The starting design was an antibody Fv modelled against a macrophage migration inhibitory factor-like protein from Pentapetalae, sitting across a patch of loops and helices.

Target: MPCLNISTNVSLEGVDTSSILSEATSTVAKIIGKPESYVMIVLKGSVPISFGGTEQPAAYGELVSIGGLNPDVNKKLSASIATILESKLKVPKSRYFLKFYDAKASDLTS

Starting Fv: VH: EVQLQQSGPELVKPGASVKISCKASGYTFTKFPMNWVKQSHGKNLEWIGLIRPYDDKTRYNQKFKGKATLTVDKSSRTAYMELLSLTSEDSAVYYCARESELDPIFAVWGAGTTVTVSS VL: DIQMTQTTSSLSASLGDRVTISCRASQDIRDYLHWYQQKPDGTVNLLIFYSDELNSGVPSRFSGSGSGTDYSLTISNLEQEDIATYFCQQWFGDSATFGGGTKLEIK

This is the structural model for those sequences.
């Protein structure tokens, strides 16, 4: 059950969010090796963010997964999501972080 | 308590079809995919495919495309598998299995339905 | 397709023994490996998921280990109720495949 939660200070007004959600879903599923039906993407726009003393476009993400995370996978995920956010939301890759949480099944419930 | 109640044994002739059922109780039926697994000769387990009751989307093991058809009836909380053009190779025990809460793991199994194909 | 191999098809042991059942994948499955117990009456139970996580209600004498392509199920202090066939199963990506099973008999 991978869940990617992204917050950005960029406005989502007029943005094709379905395209972002779809591309992020496919990317996470392929890299982690789990079916898309188990992937959740949460995208929050217009969130106040300061990074390095400026409010220029930025994003912060968290990815929770029950297994399937390691340094190589995490690097690929971070790079691929950064590319999506840059192309779709104009967030520079240098102003984006992704934190990874390797969860136990007992830590998550619905 | 989560339970999967499968239909009884089937004795069928070659060339016929058969439809077996798996009735779910004790959970929200539309929340979880239902999987089907074939066991040949009391040994080999093979994943047949799954169906999502929410939207009827299916995914099949390539080996069983054209052989198995998966459906659900949401009102009766029942999953079905139909096997077509039966041969002796289809004689097996067939299990339904519900996935775990969050991941594609077969957490709850039915008791199995024996299908015997004989002339 | 990812092939799962359990080279030991049958295993005999005594009550109180420790046994280890092996499972090998044809490629790295990144710990997407689960263990099932099938009792003689056909009842199937999930024991271990993601290589080493014990399912709720499963006795602590069951444990799993391994990574990459090589995985193991260990049963310590064997009991009569452990007479069963044990299957490994992977679900890396879009489809599941099972090992051939290891039948455990107790002398």
């Amino acid at each position: 059950m991978p869940c990617l939660n992204i917050s950005t200070n960029v406005s989502l007004e007029g943005v094709d969010t379905s395209s972002i959600l779809s591309e992020a879903t496919s990317t996470v599923a392929k890299i982690i090796g789990k079916p898309e039906s188990y992937v959740m993407i949460v995208l929050k726009g217009s969130v106040p963010i300061s990074f390095g003393g400026t409010e220029q476009p930025a994003a912060y993400g968290e990815l929770v997964s029950i297994g399937g995370l390691n340094p190589d996978v995490n690097k690929k995920l971070s790079a691929s999501i950064a590319t999506i956010l840059e192309s779709k939301l104009k967030v520079p890759k240098s102003r984006y972080f992704l934190k990874f949480y390797d969860a136990k099944a007992s830590d998550l419930t619905s | 308590e989560v339970q999967l109640q499968q239909s009884g044994p089937e004795l069928v002739k070659p060339g016929a079809s058969v439809k077996i059922s798996c009735k779910a109780s004790g959970y929200t039926f539309t929340k979880f995919p239902m999987n089907w697994v074939k066991q040949s000769h009391g040994k080999n387990l093979e994943w047949i495919g799954l169906i999502r009751p929410y939207d009827d989307k299916t995914r099949y093991n390539q080996k069983f495309k054209g052989k198995a058809t998966l459906t659900v009836d949401k009102s009766s909380r029942t999953a079905y598998m139909e096997l077509l053009s039966l041969t002796s190779e289809d004689s097996a025990v067939y299990y339904c299995a519900r996935e775990s809460e969050l991941d594609p793991i077969f957490a709850v199994w039915g008791a199995g339905t024996t299908v015997t194909v004989s002339s | 397709d990812i092939q799962m191999t359990q080279t030991t098809s049958s295993l005999s042991a005594s009550l109180g023994d420790r046994v280890t059942i092996s499972c090998r994948a044809s490629q790295d499955i990144r710990d997407y490996l689960h263990w099932y117990q099938q009792k003689p009456d056909g009842t199937v139970n999930l024991l271990i998921f993601y290589s080493d996580e014990l399912n709720s209600g499963v006795p602590s004498r069951f444990s799993g280990s391994g990574s990459g392509t090589d995985y193991s199920l260990t049963i310590s202090n064997l009991e009569q109720e452990d007479i069963a066939t044990y299957f490994c199963q992977q679900w890396f990506g879009d489809s599941a495949t099972f090992g051939g099973g290891t039948k455990l008999e107790i002398k």

With each chain numbered sequentially, heavy-chain CDR-H3 lay against target Met1, Lys34, Pro35, Tyr38, Ile66 and the Leu108 to Ser110 tail, which heavy-chain Lys31 also reached. The light-chain loops mainly covered target Ile31 to Lys34, often hydrogen bonding to the backbone. All structures here were computed, and every statement about binding is a prediction from a modelled interface, not a measurement.

## Candidate 1

Heavy-chain R59Y with light-chain F92P was predicted to bind worse than the start. Heavy-chain Arg59 had only grazed target Pro35, while light-chain Phe92 rested on target Gly33. The variant could not be placed reliably. Proline may have distorted CDR-L3, but neither mutation was tested alone.

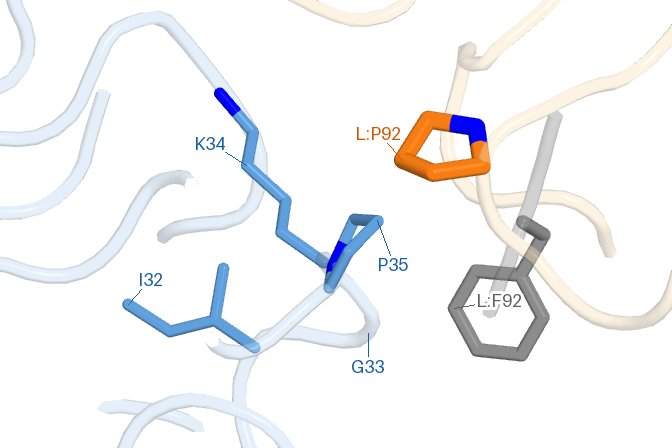
Light-chain F92P near target Gly33 and Pro35, with the old side chain gray, the new one orange and target residues blue. Throughout, dashed lines are the polar contacts of just the one model drawn; a bond that most other predictions lack is treated as absent in the text.

## Candidate 2

Heavy-chain L102Y with light-chain Y50W was computed to be strongly unfavorable. Heavy-chain Leu102 had nestled among target Met1, Ile66, Leu108 and Thr109, and light-chain Tyr50 hydrogen bonded to target Lys34. No dependable pose emerged, perhaps because the larger rings lacked room.

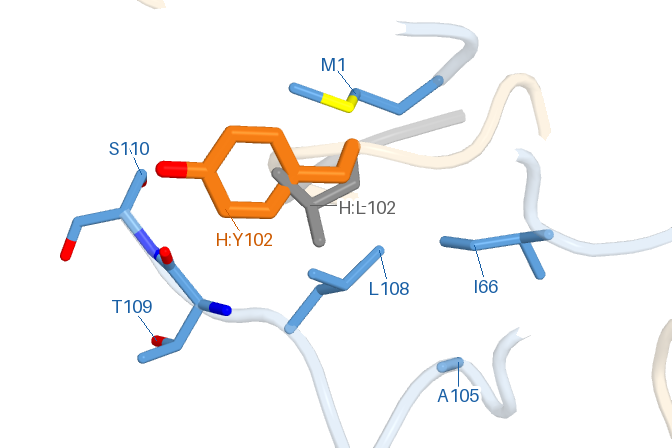
Heavy-chain L102Y overlaid on the earlier pose, near target Met1, Ile66 and Leu108.

## Candidate 3

Predicted binding was greatly reduced by heavy-chain D103Y with light-chain G93W, so the start remained the running best. Heavy-chain Asp103 had formed a salt bridge with target Lys34, and light-chain Gly93 bonded backbone to backbone with target Gly33. The new placement was uncertain; added bulk may have prevented that close approach.

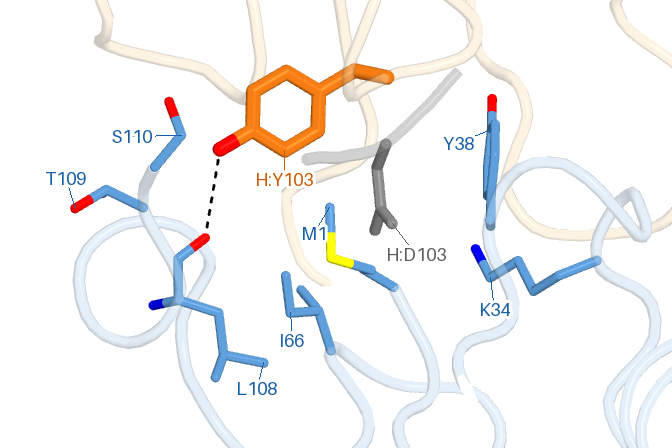
Heavy-chain D103Y near target Met1, Lys34 and Ile66.

## Candidate 4

With heavy-chain D103F and light-chain F92L, the modelled interaction got much stronger, and this became the running best. Heavy-chain Phe103 gave up aspartate's salt bridge and its hydrogen bond to target Met1. It instead lay against target Lys34 and Ile66, its backbone bonding to target Tyr38. Light-chain Leu92 only brushed target Gly33.

Nearby, the heavy-chain Ser100 backbone gained a bond to target Tyr38, heavy-chain Pro104 met target Lys34, and light-chain Tyr50 met target Gly67, while some contacts with the target's tail disappeared. Lysine's hydrocarbon stem and isoleucine plausibly offer a good surface for a nonpolar ring, though the credit belongs to the pair of mutations.

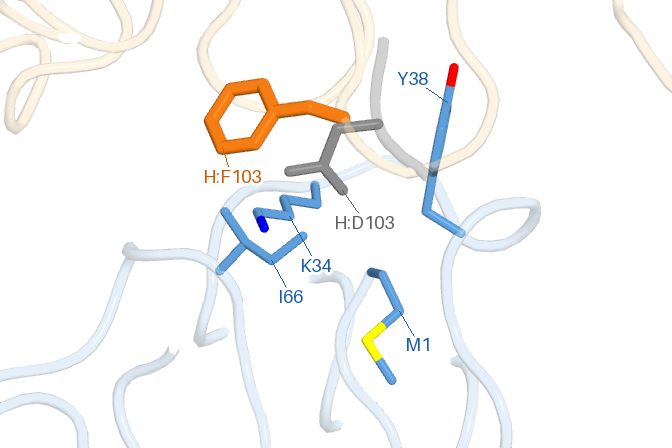
Heavy-chain D103F near target Lys34, Tyr38 and Ile66.

## Candidate 5

The predicted effect of light-chain W91Y/A96I was positive, and both were carried forward. Light-chain Trp91 had skimmed target Gly33 and Pro35, whereas tyrosine settled against Pro35. Aromatic rings pair well with proline, and the smaller one may have fitted better. Light-chain position 96 had no stable target contact either way, but could have helped indirectly. Heavy-chain Leu102 lost its packing against target Met1.

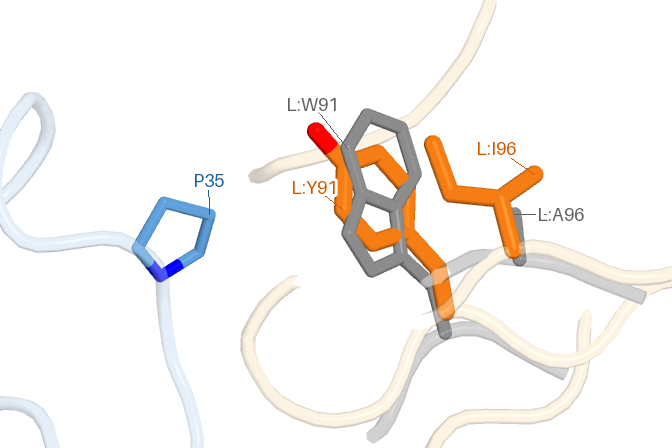
Light-chain W91Y/A96I with target Pro35.

## Candidate 6

Heavy-chain R52K with light-chain R30K/Y91F was predicted to bind far worse. Light-chain Arg30 had hydrogen bonded to the backbone of target Ile31 and Ile32, light-chain Tyr91 covered target Pro35, and heavy-chain Arg52 scarcely reached target Ser37. Lysine may not reproduce arginine's spread of hydrogen bond donors, but without a trustworthy pose the cause stayed open.

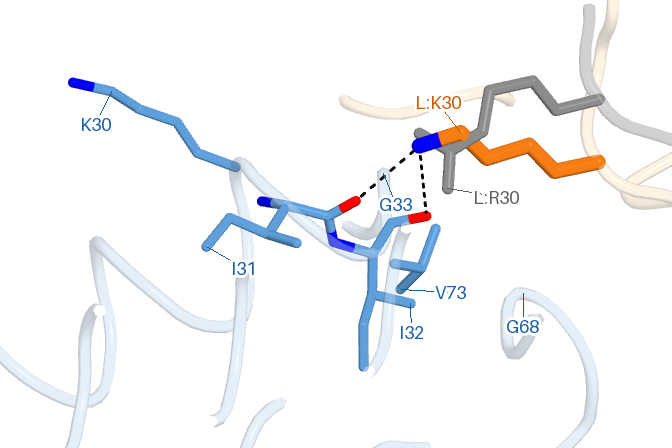
Light-chain R30K near target Ile31, Ile32 and Val73.

## Candidate 7

Heavy-chain S100A/F103W/P104R was computed to be highly unfavorable. The original residues had together engaged target Lys34, Pro35, Tyr38 and Ile66, and the variant found no convincing placement. Removing proline may have loosened the loop while bringing a positive charge near target Lys34.

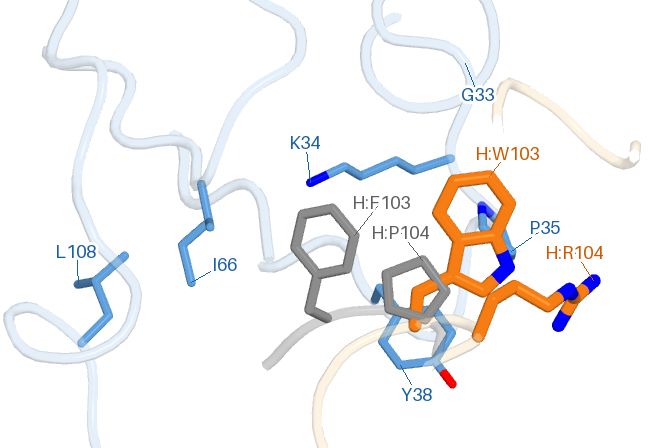
Heavy-chain F103W/P104R near target Lys34, Pro35 and Tyr38.

## Candidate 8

Heavy-chain L102Y with light-chain D94I sharply reduced predicted binding. Heavy-chain Leu102 had bonded to target Met1 through the backbone and packed against target Ile66 and Leu108; light-chain Asp94 had grazed target Pro35. The pose shifted, and neither replacement held a steady contact. As in candidate 2, tyrosine may have been too bulky.

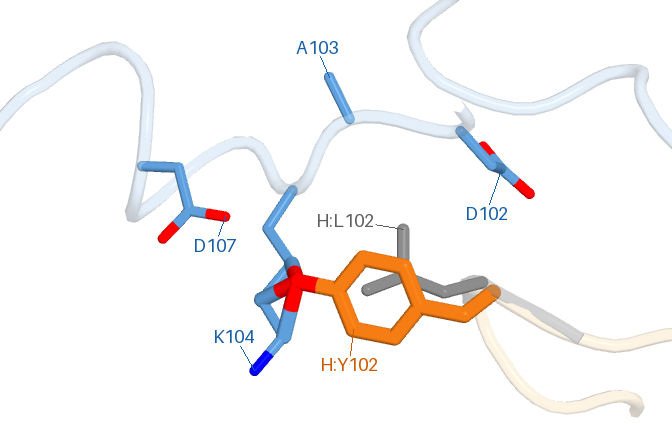
Heavy-chain L102Y with the old binder overlaid on the new pose, near target Asp102, Lys104 and Asp107.

## Candidate 9

The modelled interaction got much weaker with heavy-chain E99Q/A107D and light-chain Y32A. Heavy-chain Glu99 had hydrogen bonded to target Tyr38, while heavy-chain Ala107 made no lasting contact. Light-chain Tyr32 had bonded to the target Ile32 backbone and covered target Gly33 and Lys34. Alanine lacks both hydroxyl and ring, which may partly explain why no reliable pose appeared.

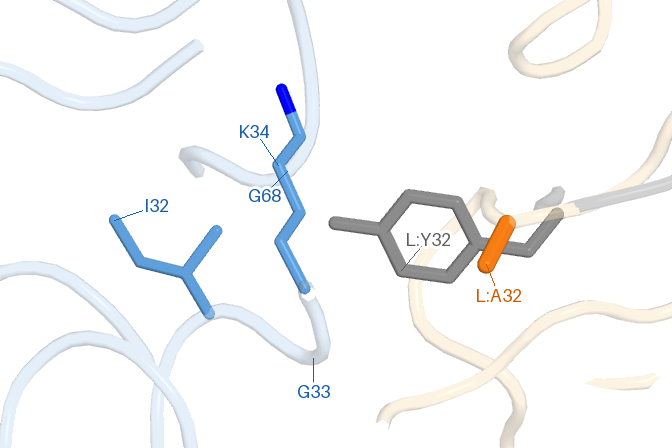
Light-chain Y32A near target Ile32, Gly33 and Lys34.

## Candidate 10

For heavy-chain L102F with light-chain Y32K, the predicted effect was strongly negative. The pose was unresolved. Possibly phenylalanine crowded leucine's place by target Ile66 and Leu108, or lysine put a like charge where the tyrosine ring had rested on target Lys34.

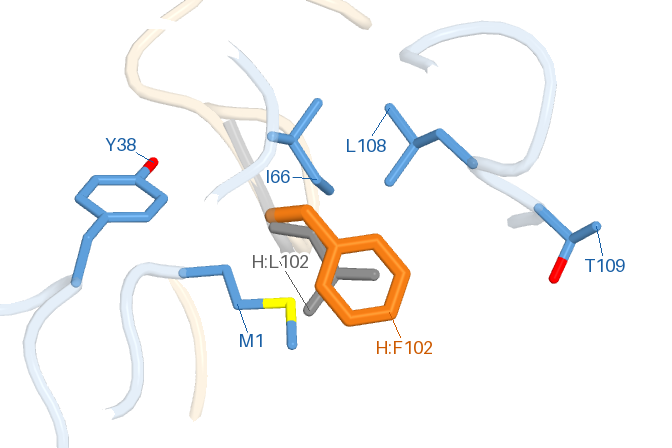
Heavy-chain L102F overlaid on the earlier pose, near target Met1, Ile66 and Leu108.

## Candidate 11

Heavy-chain E99N with light-chain Y91S was predicted to bind much worse. Both shortened a contacting side chain: asparagine might not reach target Tyr38, and serine offers target Pro35 no ring. The model was too uncertain to confirm either idea.

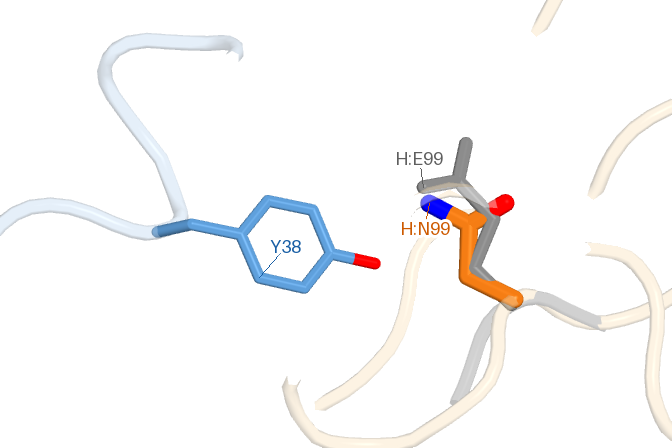
Heavy-chain E99N overlaid on the earlier pose, with target Tyr38.

## Candidate 12

Light-chain F49L/Y91I/G93Y was computed to be very unfavorable. Light-chain Tyr93 kept the backbone bond to target Gly33 and added packing and a hydrogen bond at target Lys30, while light-chain position 49 stayed marginal. However, light-chain Ile91 lost target Pro35, heavy-chain Phe103 and Pro104 left target Lys34, and light-chain Tyr50 left target Gly67. These losses apparently outweighed the gains, including some new CDR-H3 packing elsewhere.

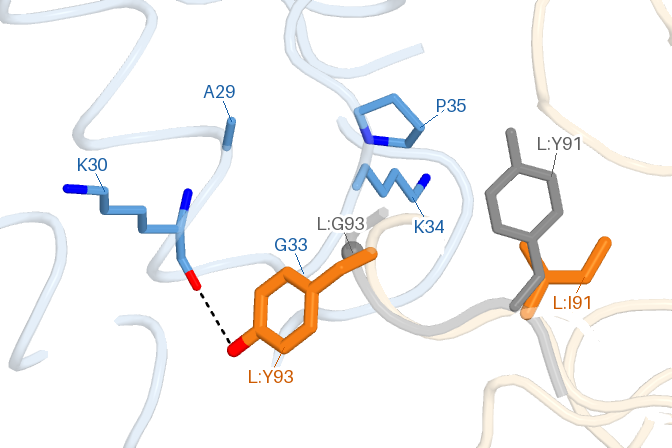
Light-chain Y91I/G93Y near target Lys30, Gly33 and Pro35.

## Candidate 13

Predicted binding fell steeply with heavy-chain F103M/P104A, leaving candidate 5 as the running best. The original rings had covered target Lys34, Pro35, Tyr38 and Ile66. No clear pose was found; flexible methionine and small alanine probably offered a less defined packing surface.

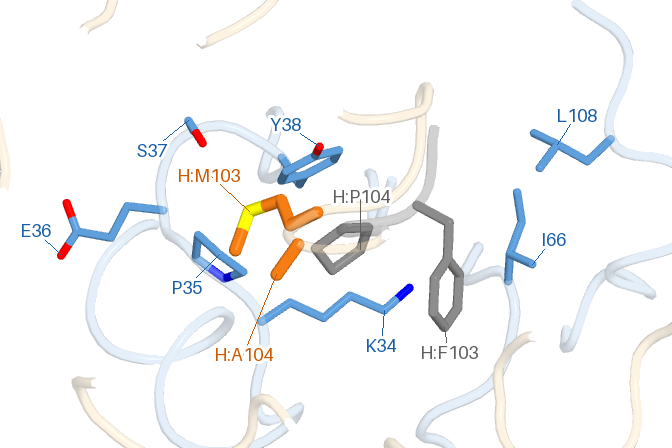
Heavy-chain F103M/P104A overlaid on the earlier pose, near target Lys34, Pro35, Tyr38 and Ile66.

## Candidate 14

Heavy-chain K31R/S100G with light-chain D31R improved predicted binding and became the running best. Heavy-chain Lys31 had by then lost steady contact, and arginine only brushed target Ser110. Heavy-chain Gly100 kept serine's backbone bond to target Tyr38, and light-chain position 31 had no stable contact before or after. The contacts did not explain this gain.

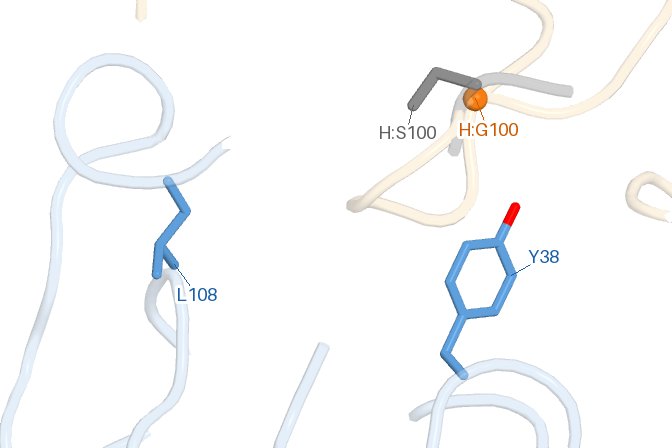
Heavy-chain S100G near target Tyr38 and Leu108.

## Candidate 15

Heavy-chain G100W with light-chain Y50H made the modelled interaction far weaker and was not kept. Heavy-chain Trp100 lost the backbone bond to target Tyr38 and merely grazed target Ala105. Light-chain His50 still lay against target Gly67 but lacked tyrosine's bond to the target Gly68 backbone. Heavy-chain Leu102, Phe103 and Pro104 also lost contacts, suggesting that CDR-H3 had been displaced.

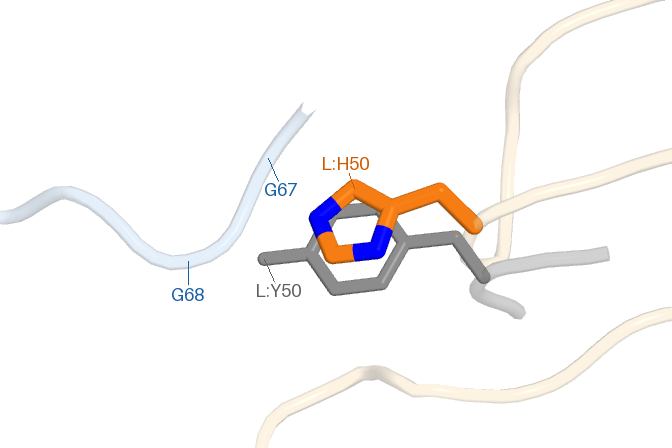
Light-chain Y50H near target Gly67 and Gly68.

## The resulting design

Candidate 14 was best overall, with a confidently modelled interface and far better predicted binding than the start. It carried heavy-chain K31R/S100G/D103F and light-chain D31R/W91Y/F92L/A96I.

Final Fv: VH: EVQLQQSGPELVKPGASVKISCKASGYTFTRFPMNWVKQSHGKNLEWIGLIRPYDDKTRYNQKFKGKATLTVDKSSRTAYMELLSLTSEDSAVYYCAREGELFPIFAVWGAGTTVTVSS VL: DIQMTQTTSSLSASLGDRVTISCRASQDIRRYLHWYQQKPDGTVNLLIFYSDELNSGVPSRFSGSGSGTDYSLTISNLEQEDIATYFCQQYLGDSITFGGGTKLEIK

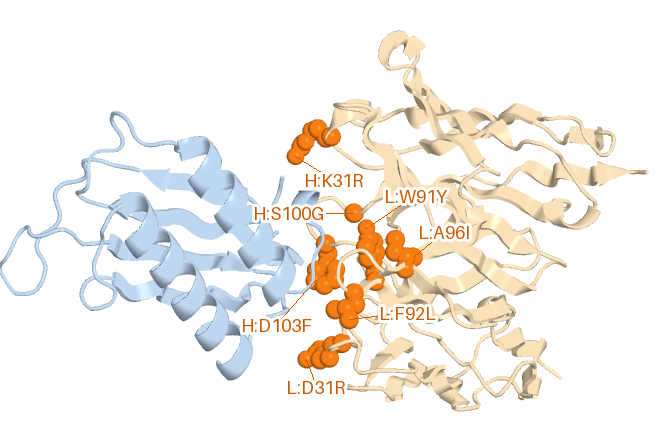
The final complex, with the target pale blue, the binder pale orange and side chains changed from the start as orange spheres.

The predictions favored a closely fitted, largely nonpolar core in heavy-chain CDR-H3: Leu102 against target Ile66 and Leu108, Phe103 against target Lys34 and Ile66, and Pro104 across target Lys34, Pro35 and Tyr38. Beside it, they favored heavy-chain Glu99 and the backbone of a small residue at 100 bonding to target Tyr38.

On the light-chain side, they favored hydrogen bonds to the target backbone from Arg30, Tyr32, Tyr50 and Gly93, plus a tyrosine at 91 against target Pro35.

They disfavored designs with aromatics at heavy-chain 102, bulk at heavy-chain 100 or light-chain 93, or replacements for heavy-chain Glu99, Pro104 or those light-chain tyrosines. Since mutations always came in groups, each single-position preference remains an inference.